Target, a bacterial cyclophilin-like domain-containing protein: MKIRFIFDDQTVTGTLPDNTVTQDFVSLLPLTFKLDDYASTEKIAYLPRKLSVEDMPDGTSACAGDISYYAPWGNLVLFYRDFGYASGLIKLGHLDEGLDMLRSNESLNVTIELAESL

Starting design, a 94-residue minibinder: SKKMLKKLKKIMDELAEIVVPYILKKIKNGEEVSEEEKVEYKRMYRIQRAYNSMLHLNPSDEEWNKLFKLLGFKDAKDFEKFLKKKIKEFKKKN

The target site is rich in aromatic side chains. Trp73 sits in a helical segment, Tyr38, Tyr46 and Tyr70 lie on strands along with the polar Glu42 and Asn75, and a loop supplies Phe83, Tyr85 and Ser87. The binder's first helix lays aliphatic side chains against target Trp73 and Tyr46, while its second runs from Trp73 to the loop, mixing packing with hydrogen bonds and a salt bridge. All structures and binding outcomes here are computational estimates, and none has been measured.

Each variant is compared with the working design, meaning the best sequence up to that point. Mutations always refer to the binder.

## Variant 1: position 41

Tyr41→Met, in helix 2, comes out ahead in the prediction and is carried forward. Both side chains only graze target Trp73, so the local contacts do not explain the gain. Elsewhere, binder Leu24 begins to pack against target Pro48, which may mean that replacing the rigid ring lets the helices settle differently.

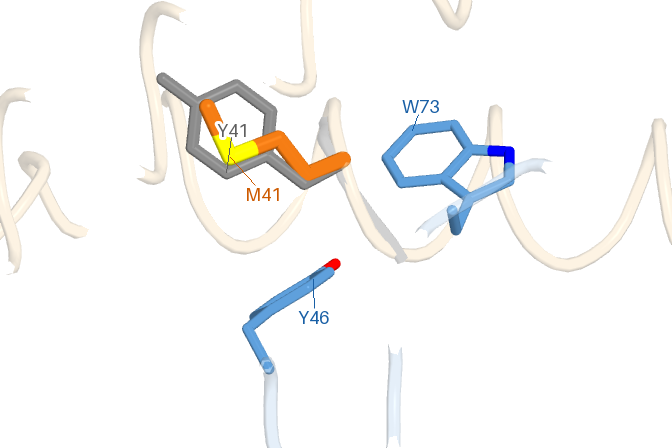
Tyr41→Met beside target Tyr46 and Trp73, with the old side chain in gray, the new one in orange and target residues in blue. Each close-up shows one of several predicted models, with close polar atoms joined by dashes; a bond that most other predictions lack is treated as absent in the text.

## Variant 2: positions 23, 45, 46 and 48

Ile23→Tyr/Tyr45→Lys/Arg46→Leu/Gln48→Phe is strongly disfavored by the calculation and is dropped. The original residues cover much of the site, including target Tyr38, Tyr46, Tyr70 and Trp73, and binder Tyr45 and Gln48 also supply hydrogen bonds. The variant cannot be placed reliably on the target, so there are no new contacts to read and no single mutation to blame.

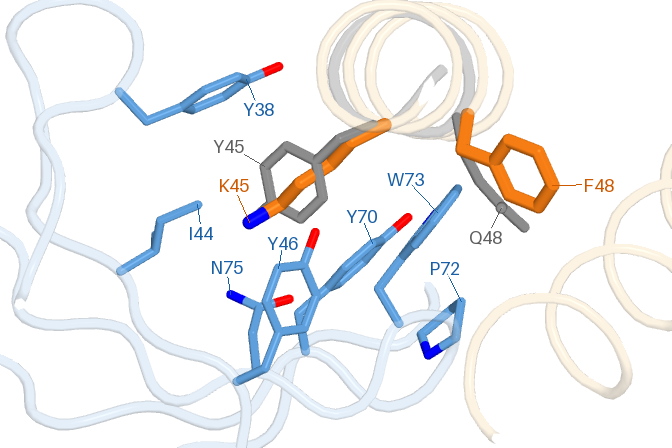
Tyr45→Lys and Gln48→Phe among target Tyr38, Ile44, Tyr46, Tyr70, Pro72, Trp73 and Asn75.

## Variant 3: position 45

With Tyr45→Phe, the design comes out behind in the prediction, so tyrosine stays. This helix 2 residue nestles among target Tyr38, Ile44, Tyr70, Trp73 and Asn75 and hydrogen-bonds to Glu42 and Asn75. Phenylalanine retains only the aromatic neighbors, and binder Asn52 also loses a hydrogen bond to the backbone of target Ser87. Since only a hydroxyl is removed, that group probably ties the ring to the polar part of the pocket.

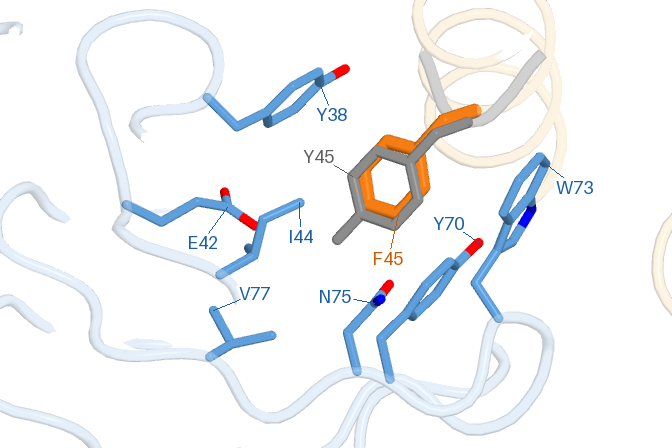
Tyr45→Phe with target Tyr38, Glu42, Ile44, Tyr70, Trp73 and Asn75.

## Variant 4: position 52

The calculation strongly favors Asn52→Asp, which joins the working design. From helix 2, either residue hydrogen-bonds to target Tyr70, rests against target Ser87 and pairs with that serine backbone to backbone. Aspartate actually gives up a further hydrogen bond to the Ser87 backbone, so the contacts do not account for the large gain. One possibility is that a charged carboxylate accepts the tyrosine's hydrogen bond better than a neutral amide does.

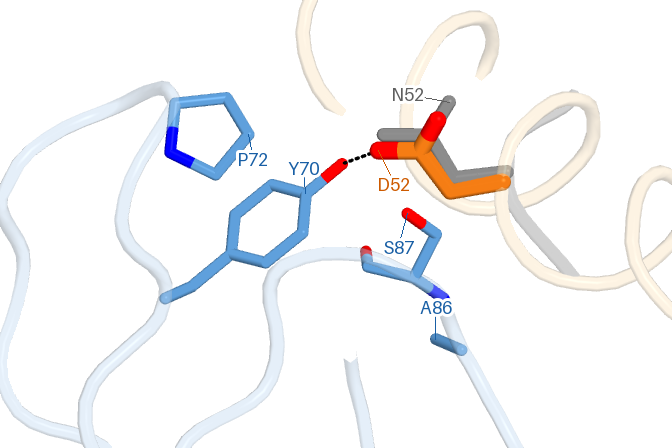
Asn52→Asp with target Tyr70, Pro72, Ala86 and Ser87.

## Variant 5: position 48

Gln48→Met is disfavored by the calculation and is not kept. Glutamine, in helix 2, lies against target Pro72 and hydrogen-bonds to target Trp73. Methionine preserves the backbone hydrogen bond to target Tyr70 but trades those other contacts for packing on the tryptophan. Even beside a large aromatic ring, a polar partner seems to be worth more than added hydrophobic surface.

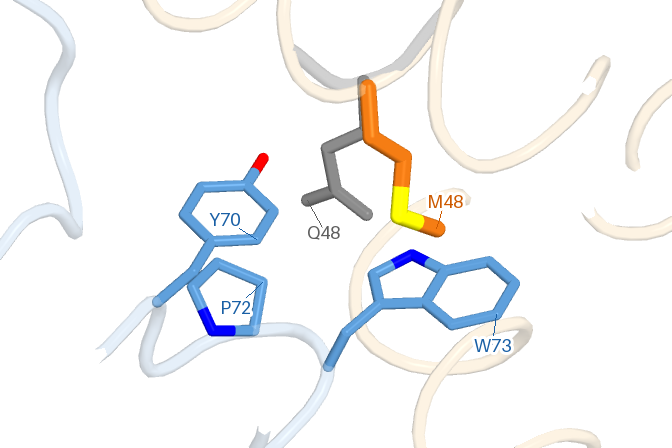
Gln48→Met with target Tyr70, Pro72 and Trp73.

## Variant 6: position 27

Ile27→Arg, in helix 1, comes out ahead in the prediction and is retained. In the working design the isoleucine has no lasting target contact, whereas the longer arginine hydrogen-bonds to the backbone of target Tyr46. Binder Val20 also gains packing on that tyrosine, and binder Glu17 and Glu32 form salt bridges with target Lys50 and Lys34, respectively. The benefit may therefore be spread along this edge of the interface.

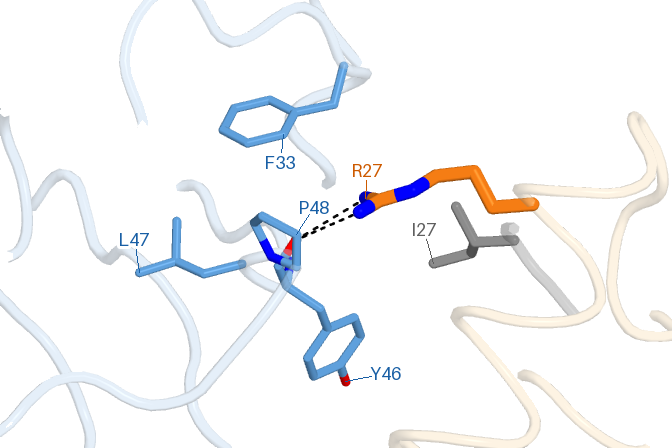
Ile27→Arg with target Phe33, Tyr46, Leu47 and Pro48.

## Variant 7: positions 20 and 53

Val20→Leu/Ser53→Met falls far behind in the prediction, leaving the working design as it is. Leucine keeps target Tyr46 but exchanges Trp73 for Lys50. Methionine leans on target Phe83, where serine makes a hydrogen bond to the backbone of target Tyr85. Binder Gln48 also loses its hydrogen bond to target Trp73, packing against it and Tyr70 instead. The extra bulk plausibly disturbs the fit around the tryptophan, though neither mutation is tested alone.

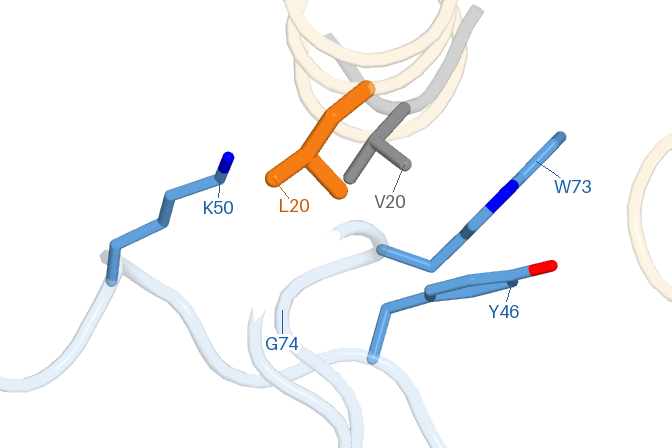
Val20→Leu with target Tyr46, Lys50, Trp73 and Gly74.

## Variant 8: position 52

Asp52→Asn is strongly disfavored by the calculation, and aspartate remains. Asparagine recovers its additional hydrogen bond to the backbone of target Ser87, while binder Val20 slips off target Tyr46. The preference for aspartate thus holds in two sequence backgrounds. It probably reflects charge, since the side chains are nearly the same shape.

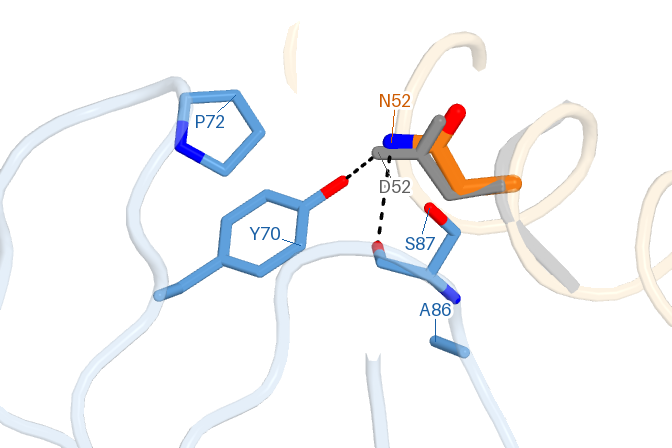
Asp52→Asn with target Tyr70, Pro72, Ala86 and Ser87.

## Variant 9: position 24

The prediction puts Leu24→Lys behind, so leucine is kept. Leucine, in helix 1, sits against target Pro48, while lysine lies along target Tyr46 and hydrogen-bonds to the backbone of target Leu47. Binder Arg27 then loses its bond to the Tyr46 backbone, perhaps because the two positive side chains compete for the same stretch of main chain.

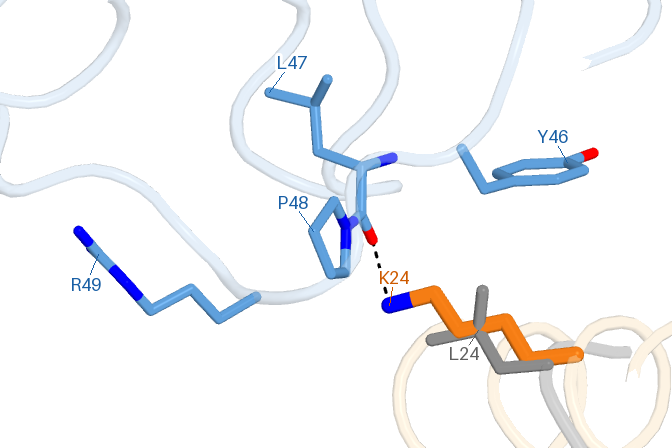
Leu24→Lys with target Tyr46, Leu47, Pro48 and Arg49.

## Variant 10: position 45

The calculation disfavors Tyr45→Ile, and it is set aside. Isoleucine still reaches target Tyr38 and Trp73 but loses Glu42, Ile44, Tyr70 and Asn75. Binder Lys42 and Arg46 make new contacts with target Tyr38, while the salt bridge from binder Glu17 to target Lys50 disappears. As with phenylalanine, a purely hydrophobic residue appears to satisfy only part of this pocket.

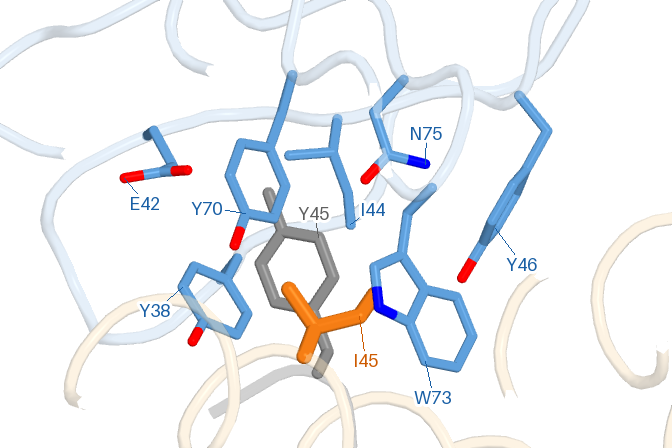
Tyr45→Ile with target Tyr38, Glu42, Ile44, Tyr70, Trp73 and Asn75.

## Variant 11: positions 23, 52, 53 and 55

Ile23→Val/Asp52→Phe/Ser53→His/Leu55→Pro comes out far behind in the prediction and is discarded. Valine and histidine preserve the contacts at their positions. Phenylalanine lies against target Pro72 and Ser87 without the aspartate's hydrogen bonds, proline makes no lasting contact, and binder Gln48 lets go of target Tyr70 and Pro72. Losing the carboxylate and putting proline into helix 2 are both plausible causes, but they cannot be separated here.

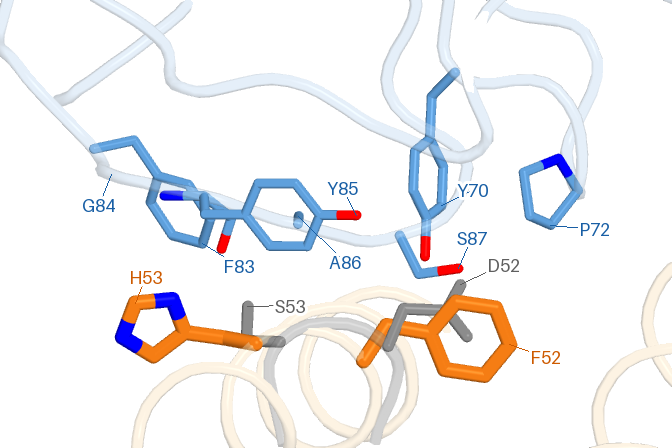
Asp52→Phe and Ser53→His with target Tyr70, Pro72 and the loop from Phe83 to Ser87.

## Variant 12: positions 46 and 55

Arg46→Gly/Leu55→Glu is favored by the calculation, and both helix 2 mutations are carried forward. Glycine gives up most of the arginine's contact with target Tyr38. Glutamate hydrogen-bonds to target Ser87, which leucine only brushes. A polar partner for the serine is an appealing explanation, although the pair shares the credit for this step.

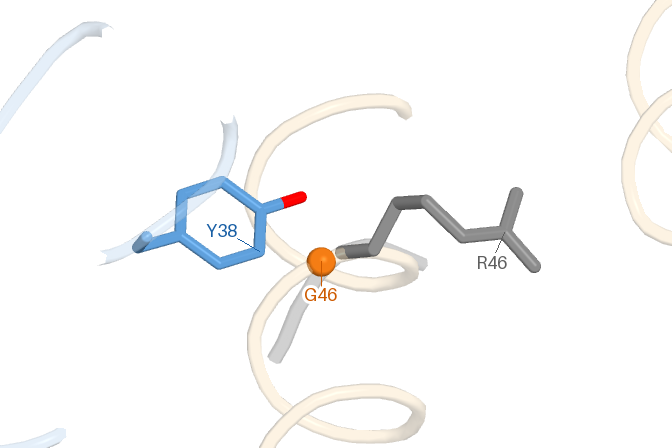
Arg46→Gly beside target Tyr38.

## Variant 13: positions 18, 28, 41 and 79

Ile18→Val/Lys28→Asn/Met41→Ile/Phe79→Leu comes out ahead in the prediction and becomes the working design. Binder positions 18 and 28 in helix 1 and 79 in helix 4 have no persistent target contact before or after. Isoleucine skims target Tyr46 as well as Trp73, and binder Ser53 loses its hydrogen bond to the backbone of target Tyr85. These contacts do not explain the improvement, which might come from the binder's own packing.

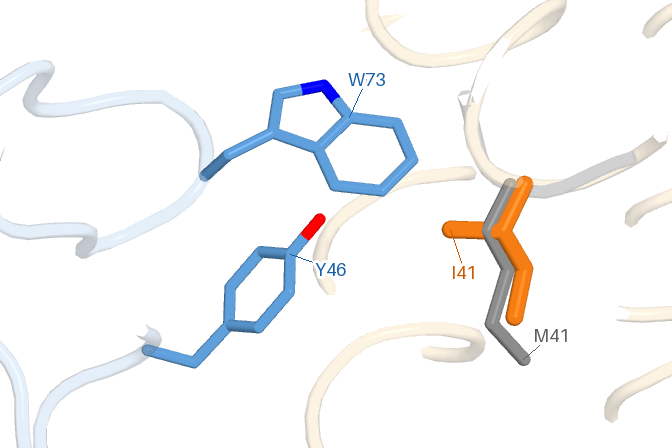
Met41→Ile with target Tyr46 and Trp73.

## Variant 14: positions 16 and 41

The calculation strongly disfavors Ala16→Leu/Ile41→Tyr, so neither is kept. Leucine adds target Pro72 to the alanine's contact with Trp73, and position 41 stays at the fringe. Other contacts appear, including a salt bridge from binder Lys38 to target Asp36, but binder Val20 and Leu24 come off target Tyr46 and binder Arg27 leaves target Phe33. This suggests that one or both larger residues shift helix 1.

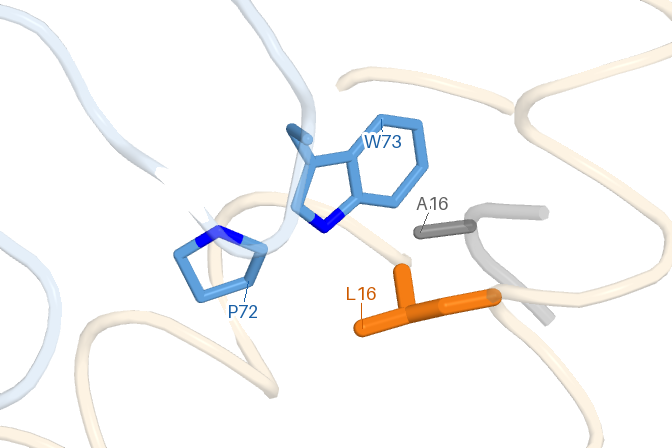
Ala16→Leu with target Pro72 and Trp73.

## Variant 15: position 55

Glu55→Gln comes out about level in the prediction, and glutamate stays. The hydrogen bond to target Ser87 fades to a glancing contact at no evident cost. Neither that bond nor the charge seems essential, which is a reason not to credit Glu55 alone for variant 12.

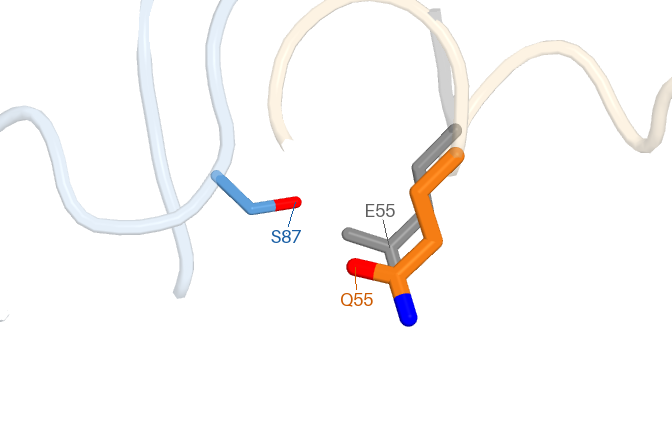
Glu55→Gln beside target Ser87.

## Variant 16: positions 33 and 84

Val33→Leu/Lys84→Ile is neither favored nor disfavored by the calculation and is not adopted. These positions, in a loop and in helix 4, make no sustained contact with the target in either form. The salt bridge between binder Glu32 and target Lys34 is lost, suggesting that it contributes little.

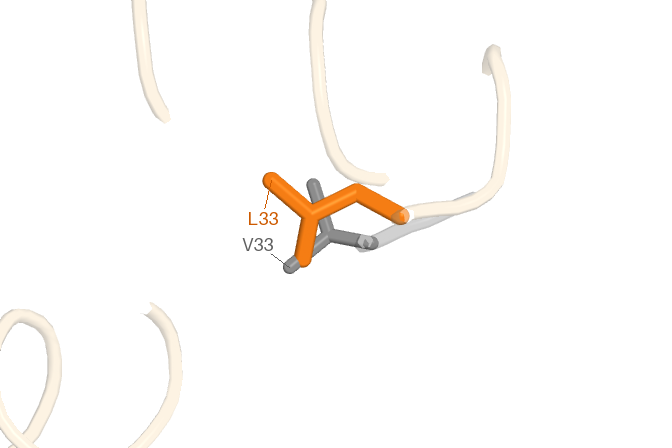
Val33→Leu, with no target residue near enough to be drawn.

## Variant 17: position 48

With Gln48→His, the prediction is essentially unchanged, and the working design keeps glutamine. Histidine preserves the backbone hydrogen bond to target Tyr70, the packing on Pro72 and the hydrogen bond to Trp73, and it also rests against the tryptophan. Set beside the methionine result, this suggests that either polar residue serves as long as those original contacts survive.

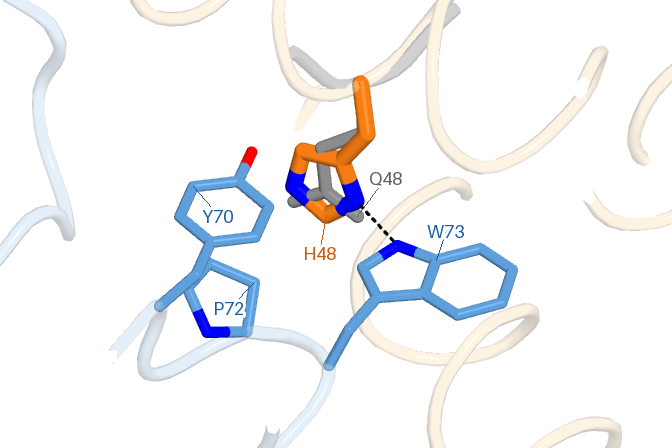
Gln48→His with target Tyr70, Pro72 and Trp73.

## Variant 18: position 56

His56→Arg roughly ties with the working design in the calculation, so histidine remains. Both residues lie against target Tyr85 from helix 2, as their flat side-chain groups are well suited to do. Binder Ser53 regains its hydrogen bond to the backbone of that tyrosine, with no clear benefit.

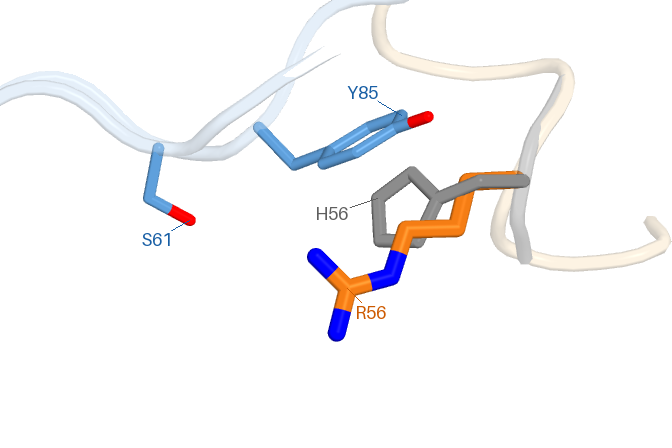
His56→Arg with target Ser61 and Tyr85.

## Variant 19: positions 17, 23, 27 and 41

Glu17→Ala/Ile23→Val/Arg27→Val/Ile41→Lys lands far behind in the prediction and is rejected. Binder Val23 and Lys41 both pack on target Tyr46, and Ala17 sheds only a faint contact with target Lys50. Val27, however, loses the arginine's packing on target Phe33 and its hydrogen bond to the Tyr46 backbone. That loss fits the lesson of variant 6, though the other mutations may contribute.

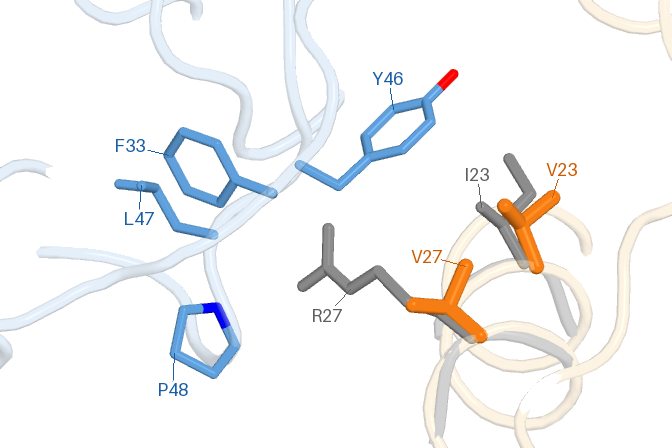
Ile23→Val and Arg27→Val with target Phe33, Tyr46, Leu47 and Pro48.

## The best design and what the target wants

The best design overall is variant 13: SKKMLKKLKKIMDELAEVVVPYILKKRNNGEEVSEEEKVEIKRMYGIQRAYDSMEHLNPSDEEWNKLFKLLGFKDAKDLEKFLKKKIKEFKKKN

It carries Ile18→Val/Ile27→Arg/Lys28→Asn/Tyr41→Ile/Arg46→Gly/Asn52→Asp/Leu55→Glu/Phe79→Leu. It comes out far ahead of the start in the prediction, with a confidently modelled interface.

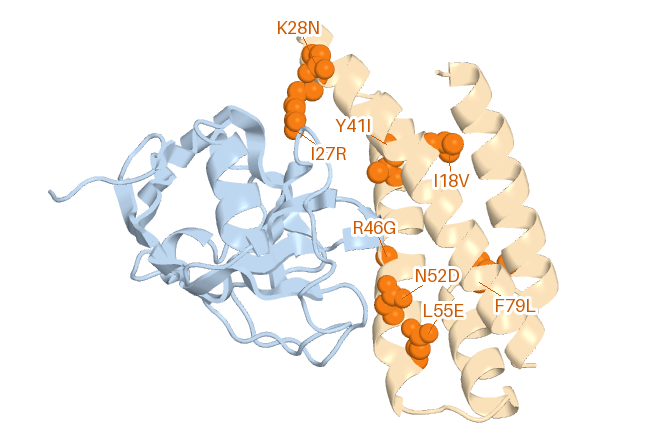
The whole final complex, with the target in pale blue, the binder in pale orange and side chains that differ from the start as orange spheres.

On helix 2, the predictions favor side chains that combine packing with specific polar contacts. Binder position 45 calls for tyrosine, with its ring among the target's aromatics and its hydroxyl toward target Glu42 and Asn75. Position 52 strongly prefers aspartate to asparagine beside target Tyr70 and Ser87, and position 48 suits glutamine or histidine, which hydrogen-bond to target Trp73. Binder Arg49 pairs with target Glu42, and binder Met44 packs on target Trp73, though neither is varied.

On helix 1, the favored pattern is compact hydrophobic residues (Ala16, Val19 and Val20) over target Trp73, followed by binder Ile23 and Leu24 over target Tyr46, and an arginine at 27 that reaches the backbone of that tyrosine. Binder positions 33, 55, 56 and 84 look more forgiving, each accepting a substitution with little predicted change.

The calculations argue against purely hydrophobic replacements at binder positions 45 and 48 and against lysine at 24. Added bulk at 16, 20 or 53, phenylalanine at 52 and proline at 55 are also suspect, although they appear only in combinations. Several disfavored variants gain new contacts, so a mutation is best judged by what it displaces around target Tyr46, Tyr70 and Trp73 as well as by what it adds.